User: The target is a T9SS type A sorting domain-containing protein from Psychroserpens, possibly just one domain of it: MTYNGLINLLTLNSPRPIDTIEVFNMLGQRIIGVDSQNTIQNIDMSNVQSGAYIVMVSIGDQTKAIRVIKQ

The starting binder is a nanobody: QVQLQESGGGLVQAGGSLRLSCTVSGRLSRFYQLGWFRQAAGKGREFVAAMSWSGGSTYHTDSVKGRFTISKDSAKNTMYLQMNSLKPEDTAVYYCAHRRYYALNFAASQFDNWGQGTQVTVSS

Where does it sit?

Model: The site comprises target strand residues Thr20 to Glu22 and Ile31 to Asp35, plus loop residues Gln29, Arg30 and Asn47. Numbering is sequential along each chain, not by an antibody scheme. All structures and binding effects here are computed predictions, with no experiments behind them.

User: The first round makes the binder edit p.Ser29Ile in CDR1, where serine hydrogen-bonds to target Asp35. Claim: this variant binds better than the start. Agree or disagree?

Model: Disagree; it is predicted to bind far worse, and no reliable pose emerges. Losing the hydroxyl may cost this design an anchor.

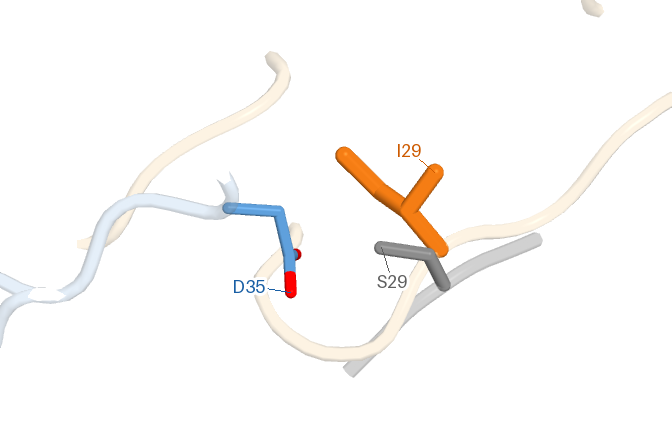
Binder p.Ser29Ile beside target Asp35, with the old side chain gray, the new one orange and target residues blue. Dashes in these pictures mark polar contacts in a single prediction; a bond that most other predictions lack is treated as absent in the text.

User: CDR3's Tyr101 grazes target Gly33 and Val34. Should p.Tyr101Asn be considered a gain-of-binding variant?

Model: No, it loses predicted binding. Asparagine rests against target Val34 and bonds to Asp35's backbone. Other hydrogen bonds form, but binder Ser29 loses its own, and binder Tyr102 loses packing on target Arg30 and Gly33. The ring may support its neighbour.

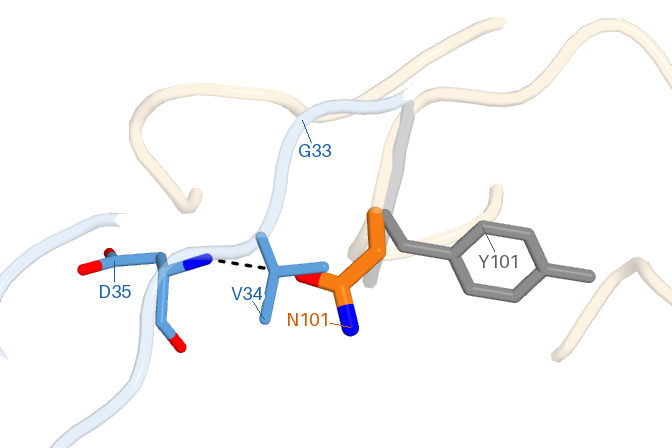
Binder p.Tyr101Asn with target Gly33, Val34 and Asp35.

User: In CDR3, Ala103 brushes target Ile31 and Asn105 lies against target Asn47. What do p.Ala103Ser and p.Asn105Val do to the complex's strength?

Model: They weaken it in the model. Both contacts persist, leaving the cause unclear.

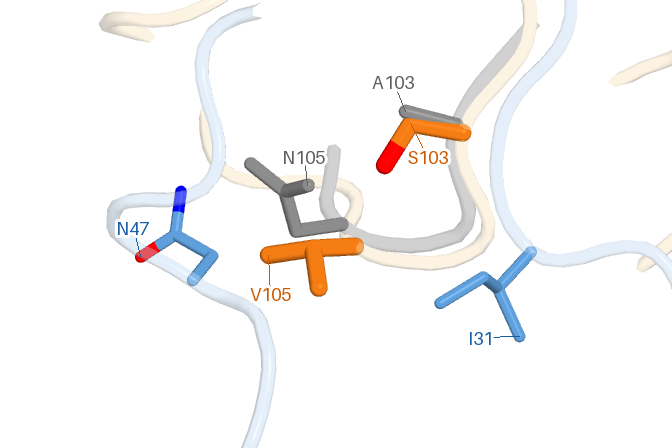
Binder p.Asn105Val and p.Ala103Ser with target Ile31 and Asn47.

User: Next, p.Gly55Glu changes a CDR2 residue with no steady contact, and p.Tyr101Phe changes the ring grazing target Gly33 and Val34. Better binder: agree or disagree?

Model: Agree, it is predicted to bind better and becomes the current lead. Glu55 forms a salt bridge with target Arg30, while Phe101 keeps the light contacts. The charge pairing is a plausible cause, though neither edit is isolated.

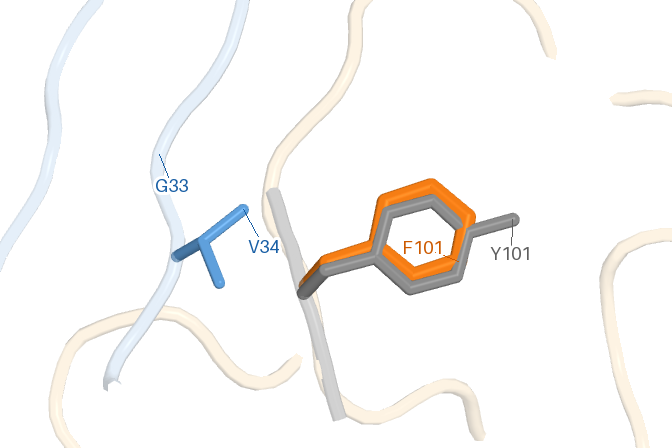
Binder p.Tyr101Phe with target Gly33 and Val34.

User: Binder Tyr102 lies along target Arg30 to Gly33, bonding backbone to backbone with Gly33. Binder Leu104 contacts target Gln29 and Ile31. Do p.Tyr102Ala and p.Leu104Phe gain binding?

Model: No, predicted binding falls sharply, with no dependable placement. Alanine probably strips away important packing, although the bulkier Phe104 could contribute.

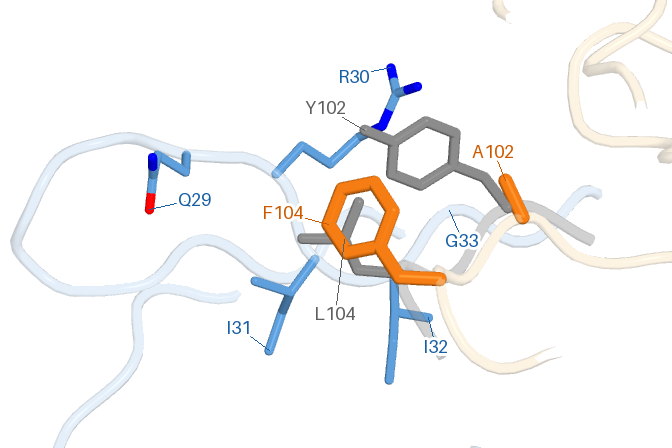
Binder p.Tyr102Ala and p.Leu104Phe with target Gln29 through Gly33.

User: Binder Ser29 bonds to target Asp35. Binder Arg30 now pairs with target Glu22, while sitting near the target's own Arg30. What do p.Ser29Tyr and p.Arg30Gly do to the complex?

Model: They greatly weaken it in the prediction, leaving the pose uncertain. Lost polar contacts, added bulk or a looser loop could each be responsible.

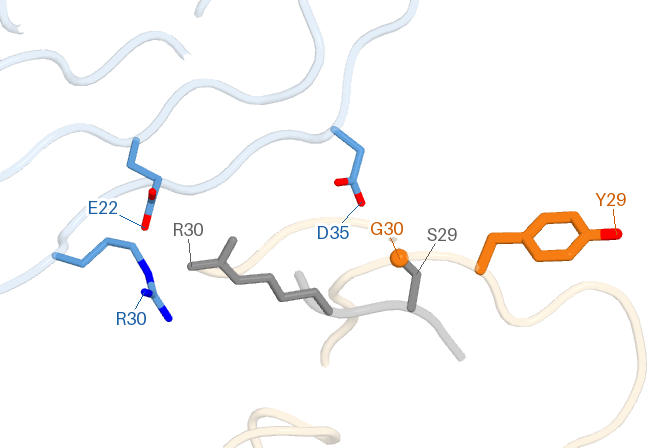
Binder p.Arg30Gly and p.Ser29Tyr, overlaid on the earlier design's pose, with target Glu22, Arg30 and Asp35.

User: Now p.Ser29Ile, replacing the serine bonded to target Asp35, comes with p.Ser52Leu, at a CDR2 position without steady contact. I claim this beats the current lead. Agree?

Model: Agree, modelled binding improves, and both edits carry forward. Ile29 nestles against target Asp35, and Leu52 brushes target Arg30. Isoleucine fared badly in the starting design, so its effect apparently depends on Leu52, the earlier retained edits, or both.

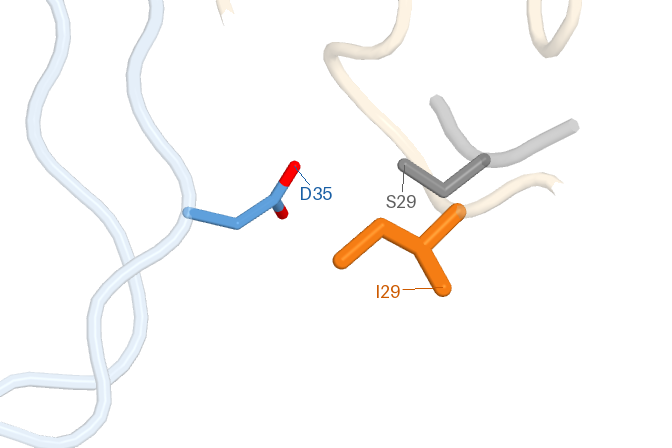
Binder p.Ser29Ile with target Asp35.

User: CDR1's Phe31 covers target Thr20, Glu22, Arg30 and Gly33 to Asp35, and makes a backbone hydrogen bond to Asp35. Is p.Phe31Leu a gain?

Model: No, it is a large predicted loss, without a trustworthy pose. Leucine is hydrophobic too, but probably cannot cover this patch as a flat ring does.

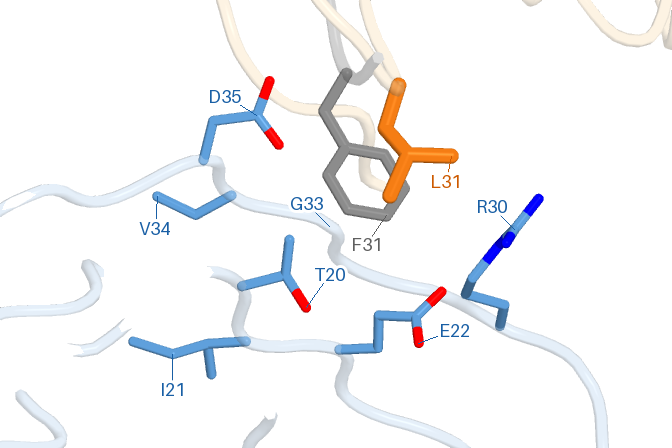
Binder p.Phe31Leu with target Thr20 to Glu22, Arg30 and Gly33 to Asp35.

User: Binder Ile29 rests on target Asp35, and binder Leu52 skims target Arg30. How do p.Ile29Thr and p.Leu52Phe affect the complex?

Model: They weaken it greatly in the model. Thr29 packs against and hydrogen-bonds to target Asp35, binder Arg30 adds a backbone bond there, and Phe52 still only skims target Arg30. These contacts do not explain the loss.

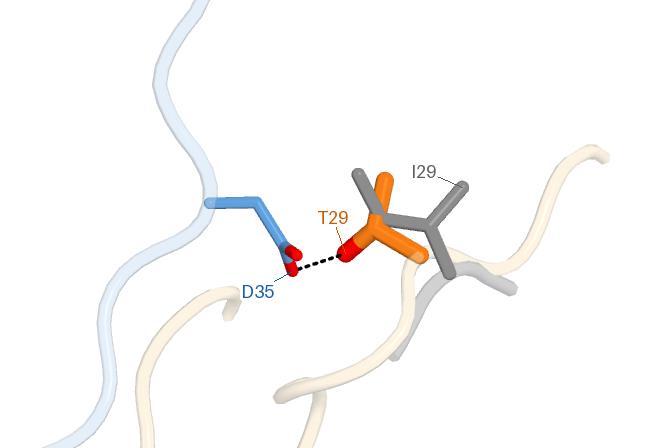
Binder p.Ile29Thr with target Asp35.

User: CDR1's Tyr32 lightly touches target Asp35. Claim: p.Tyr32Gly makes a better binder. Agree or disagree?

Model: Agree, it is predicted to bind better and becomes the current lead. Glycine keeps the faint contact, while binder Arg30 loses its bridge to target Glu22 and binder Leu104 leaves target Gln29. Those losses cannot readily explain a gain; perhaps glycine lets CDR1 settle more comfortably.

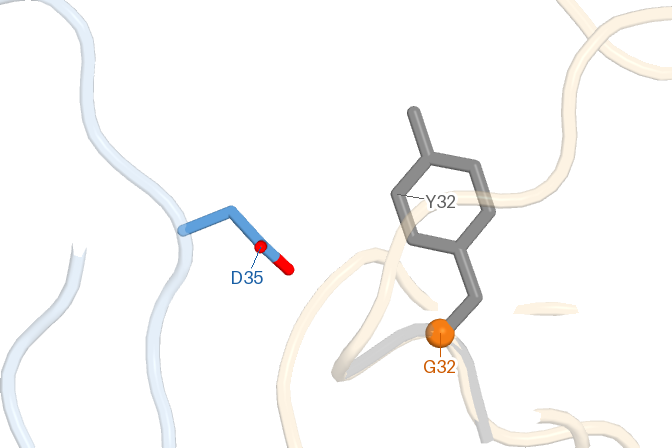
Binder p.Tyr32Gly with target Asp35.

User: Binder Phe101 grazes target Gly33 and Val34. Does p.Phe101Asn count as gaining binding?

Model: No, predicted binding drops steeply, although asparagine presses against target Val34. Asparagine has now lost to both aromatics, suggesting that the ring helps shape CDR3.

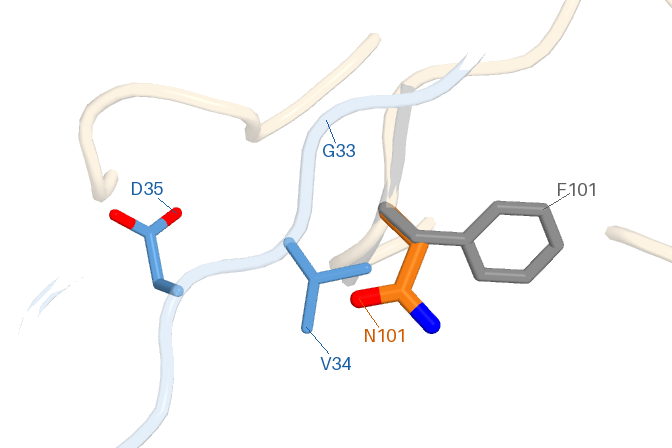
Binder p.Phe101Asn with target Gly33, Val34 and Asp35.

User: In CDR3, Ala103 brushes target Ile31 and Ala107 has no steady contact. What do p.Ala103Ser and p.Ala107Leu do to the complex?

Model: Nothing notable in the prediction, so the current lead stays. Ser103 still brushes target Ile31, and Leu107 just reaches target Asn47. Binder Leu104 regains target Gln29, and binder Asn105 bonds to Asn47's backbone, but these additions seem to count for little.

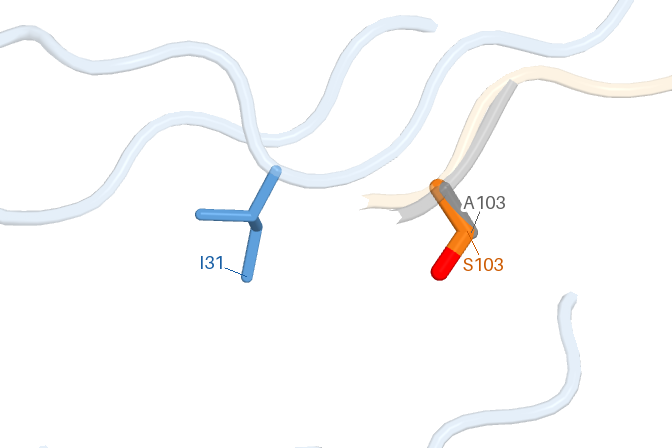
Binder p.Ala103Ser with target Ile31.

User: Take p.Phe101Asn with p.Tyr102Lys, replacing the ring grazing target Gly33 and Val34 and the one lying along target Arg30 to Gly33. A better binder, agree or disagree?

Model: Disagree; it is expected to bind far worse, with no convincing pose. Lysine could repel target Arg30, but Asn101 alone already causes a large predicted loss.

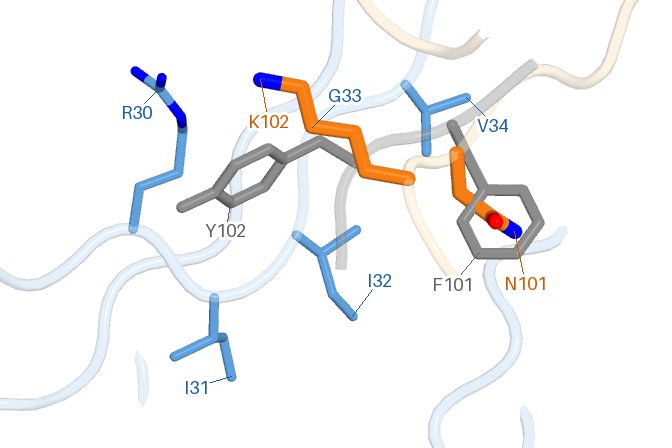
Binder p.Tyr102Lys and p.Phe101Asn with target Arg30 through Val34.

User: Binder Ala107 has no lasting target contact. Is p.Ala107Leu alone a gain?

Model: No, predicted binding is neutral, and the edit is not kept. Leucine makes no lasting contact either, so this position probably lies outside the core interface.

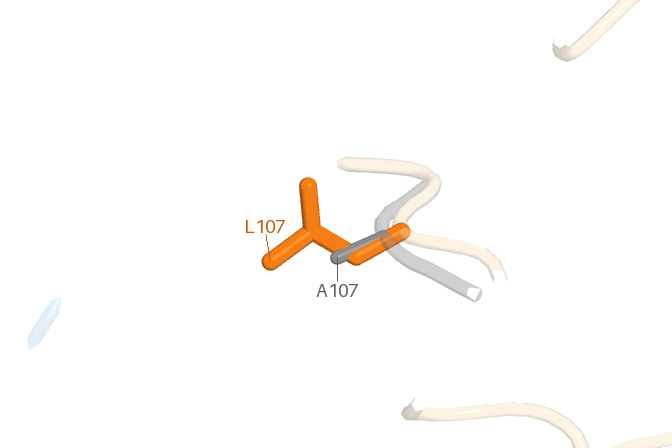
Binder p.Ala107Leu, with no target residue near enough to draw.

User: Binder Glu55 pairs with target Arg30, and binder Leu104 rests on target Ile31. What do p.Glu55Val and p.Leu104Ile do to binding strength?

Model: They greatly weaken it in the model. Ile104 keeps its contact, but Val55 has no steady partner. The lost salt bridge is the likelier cause, even though the binder's and target's Arg30 also move apart. The changed branching at 104 may contribute.

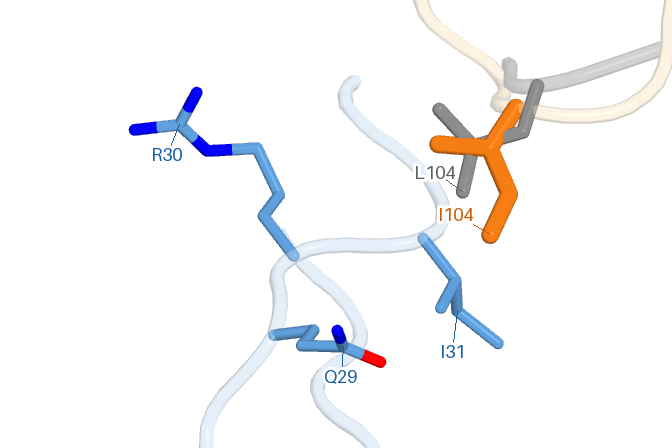
Binder p.Leu104Ile with target Gln29, Arg30 and Ile31.

User: Binder Phe31 covers the patch around target Glu22 and Val34, and binder Asn105 meets target Asn47. Claim: p.Phe31Arg with p.Asn105Tyr binds better. Agree?

Model: Disagree; it is predicted to bind far worse and cannot be placed reliably. Arginine removes the ring and brings positive charge near target Arg30, a likely problem, though Tyr105 may share the blame.

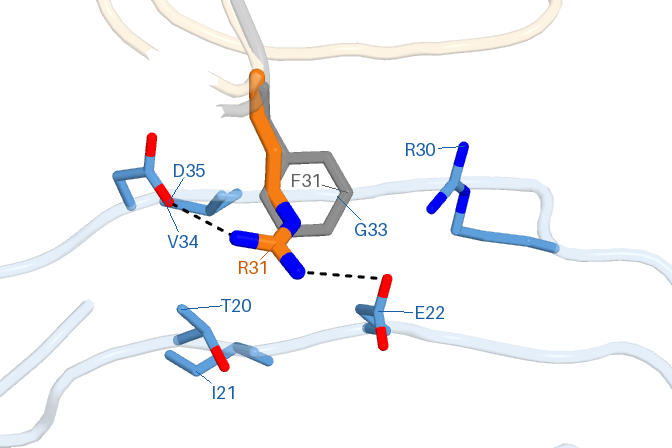
Binder p.Phe31Arg with target Thr20 to Glu22, Arg30 and Gly33 to Asp35.

User: Binder Arg30 sits near the like-charged target Arg30, and binder Gly32 grazes target Asp35. Do p.Arg30Asn and p.Gly32Asn gain binding?

Model: No, they lose predicted binding. The like-charge pairing disappears, Asn30 hydrogen-bonds to target Asp35, and Asn32 grazes it. Losing glycine's flexibility might outweigh this, but the edits are not separated.

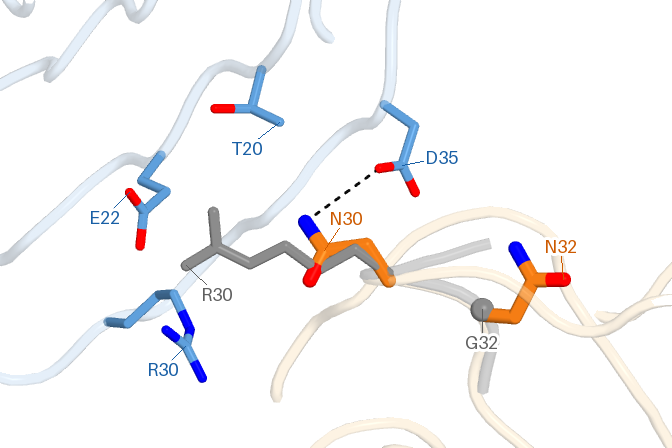
Binder p.Arg30Asn and p.Gly32Asn with target Thr20, Glu22, Arg30 and Asp35.

User: What does p.Phe31Tyr do to the complex, given phenylalanine's broad contact around target Glu22, Arg30 and Val34?

Model: It weakens it in the prediction. Tyrosine keeps the packing and backbone bond, and adds hydrogen bonds to target Glu22 and Arg30. These may not repay the cost of taking its hydroxyl out of water.

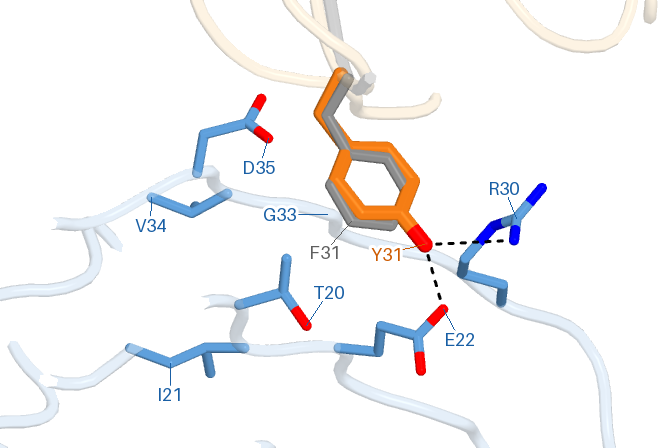
Binder p.Phe31Tyr with target Thr20 to Glu22, Arg30 and Gly33 to Asp35.

User: Binder Leu52 skims target Arg30. Claim: p.Leu52Phe alone improves binding. Agree or disagree?

Model: Disagree; modelled binding is far worse. The ring packs more fully against target Arg30, perhaps crowding the region where binder Glu55 pairs with it. This edit could also account for the earlier loss alongside p.Ile29Thr.

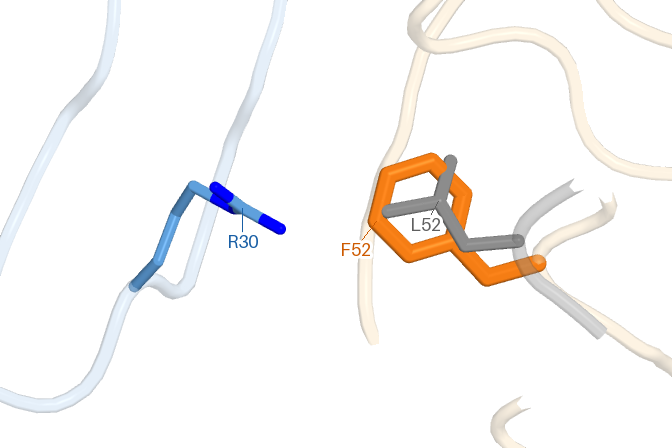
Binder p.Leu52Phe with target Arg30.

User: Which design is best overall?

Model: The one carrying p.Ser29Ile, p.Tyr32Gly, p.Ser52Leu, p.Gly55Glu and p.Tyr101Phe. It is predicted to bind far better than the start, with a confidently modelled interface: QVQLQESGGGLVQAGGSLRLSCTVSGRLIRFGQLGWFRQAAGKGREFVAAMLWSEGSTYHTDSVKGRFTISKDSAKNTMYLQMNSLKPEDTAVYYCAHRRFYALNFAASQFDNWGQGTQVTVSS

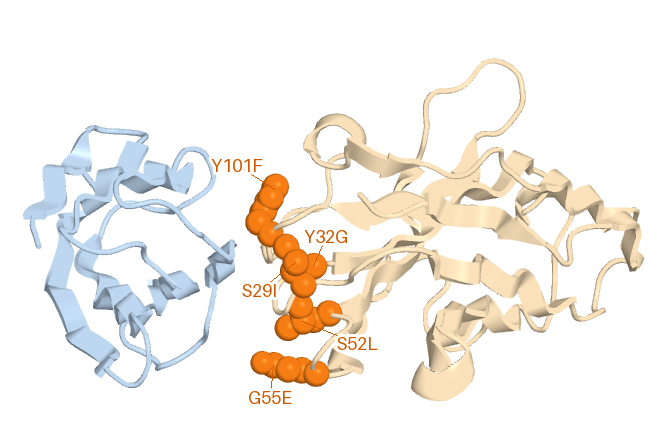
The final complex, with the target pale blue, the binder pale orange and side chains differing from the start as orange spheres.

User: What does this target want from a binder?

Model: The predictions favor an interface built on Phe31, covering the target's strands and backbone-bonded to its Asp35, and Tyr102, lying along target Arg30 to Gly33. They also favor an acidic side chain at binder 55 facing target Arg30, with Leu104 on target Ile31 and Asn105 on target Asn47, although those positions are only ever edited alongside others.

Around that core, the predictions favor an aromatic ring at binder 101, glycine at 32, and leucine at 52 together with isoleucine at 29. They argue against leucine or tyrosine at 31, phenylalanine at 52 and asparagine at 101. Extra hydrogen bonds are a poor guide here, since several variants add them and still lose predicted binding.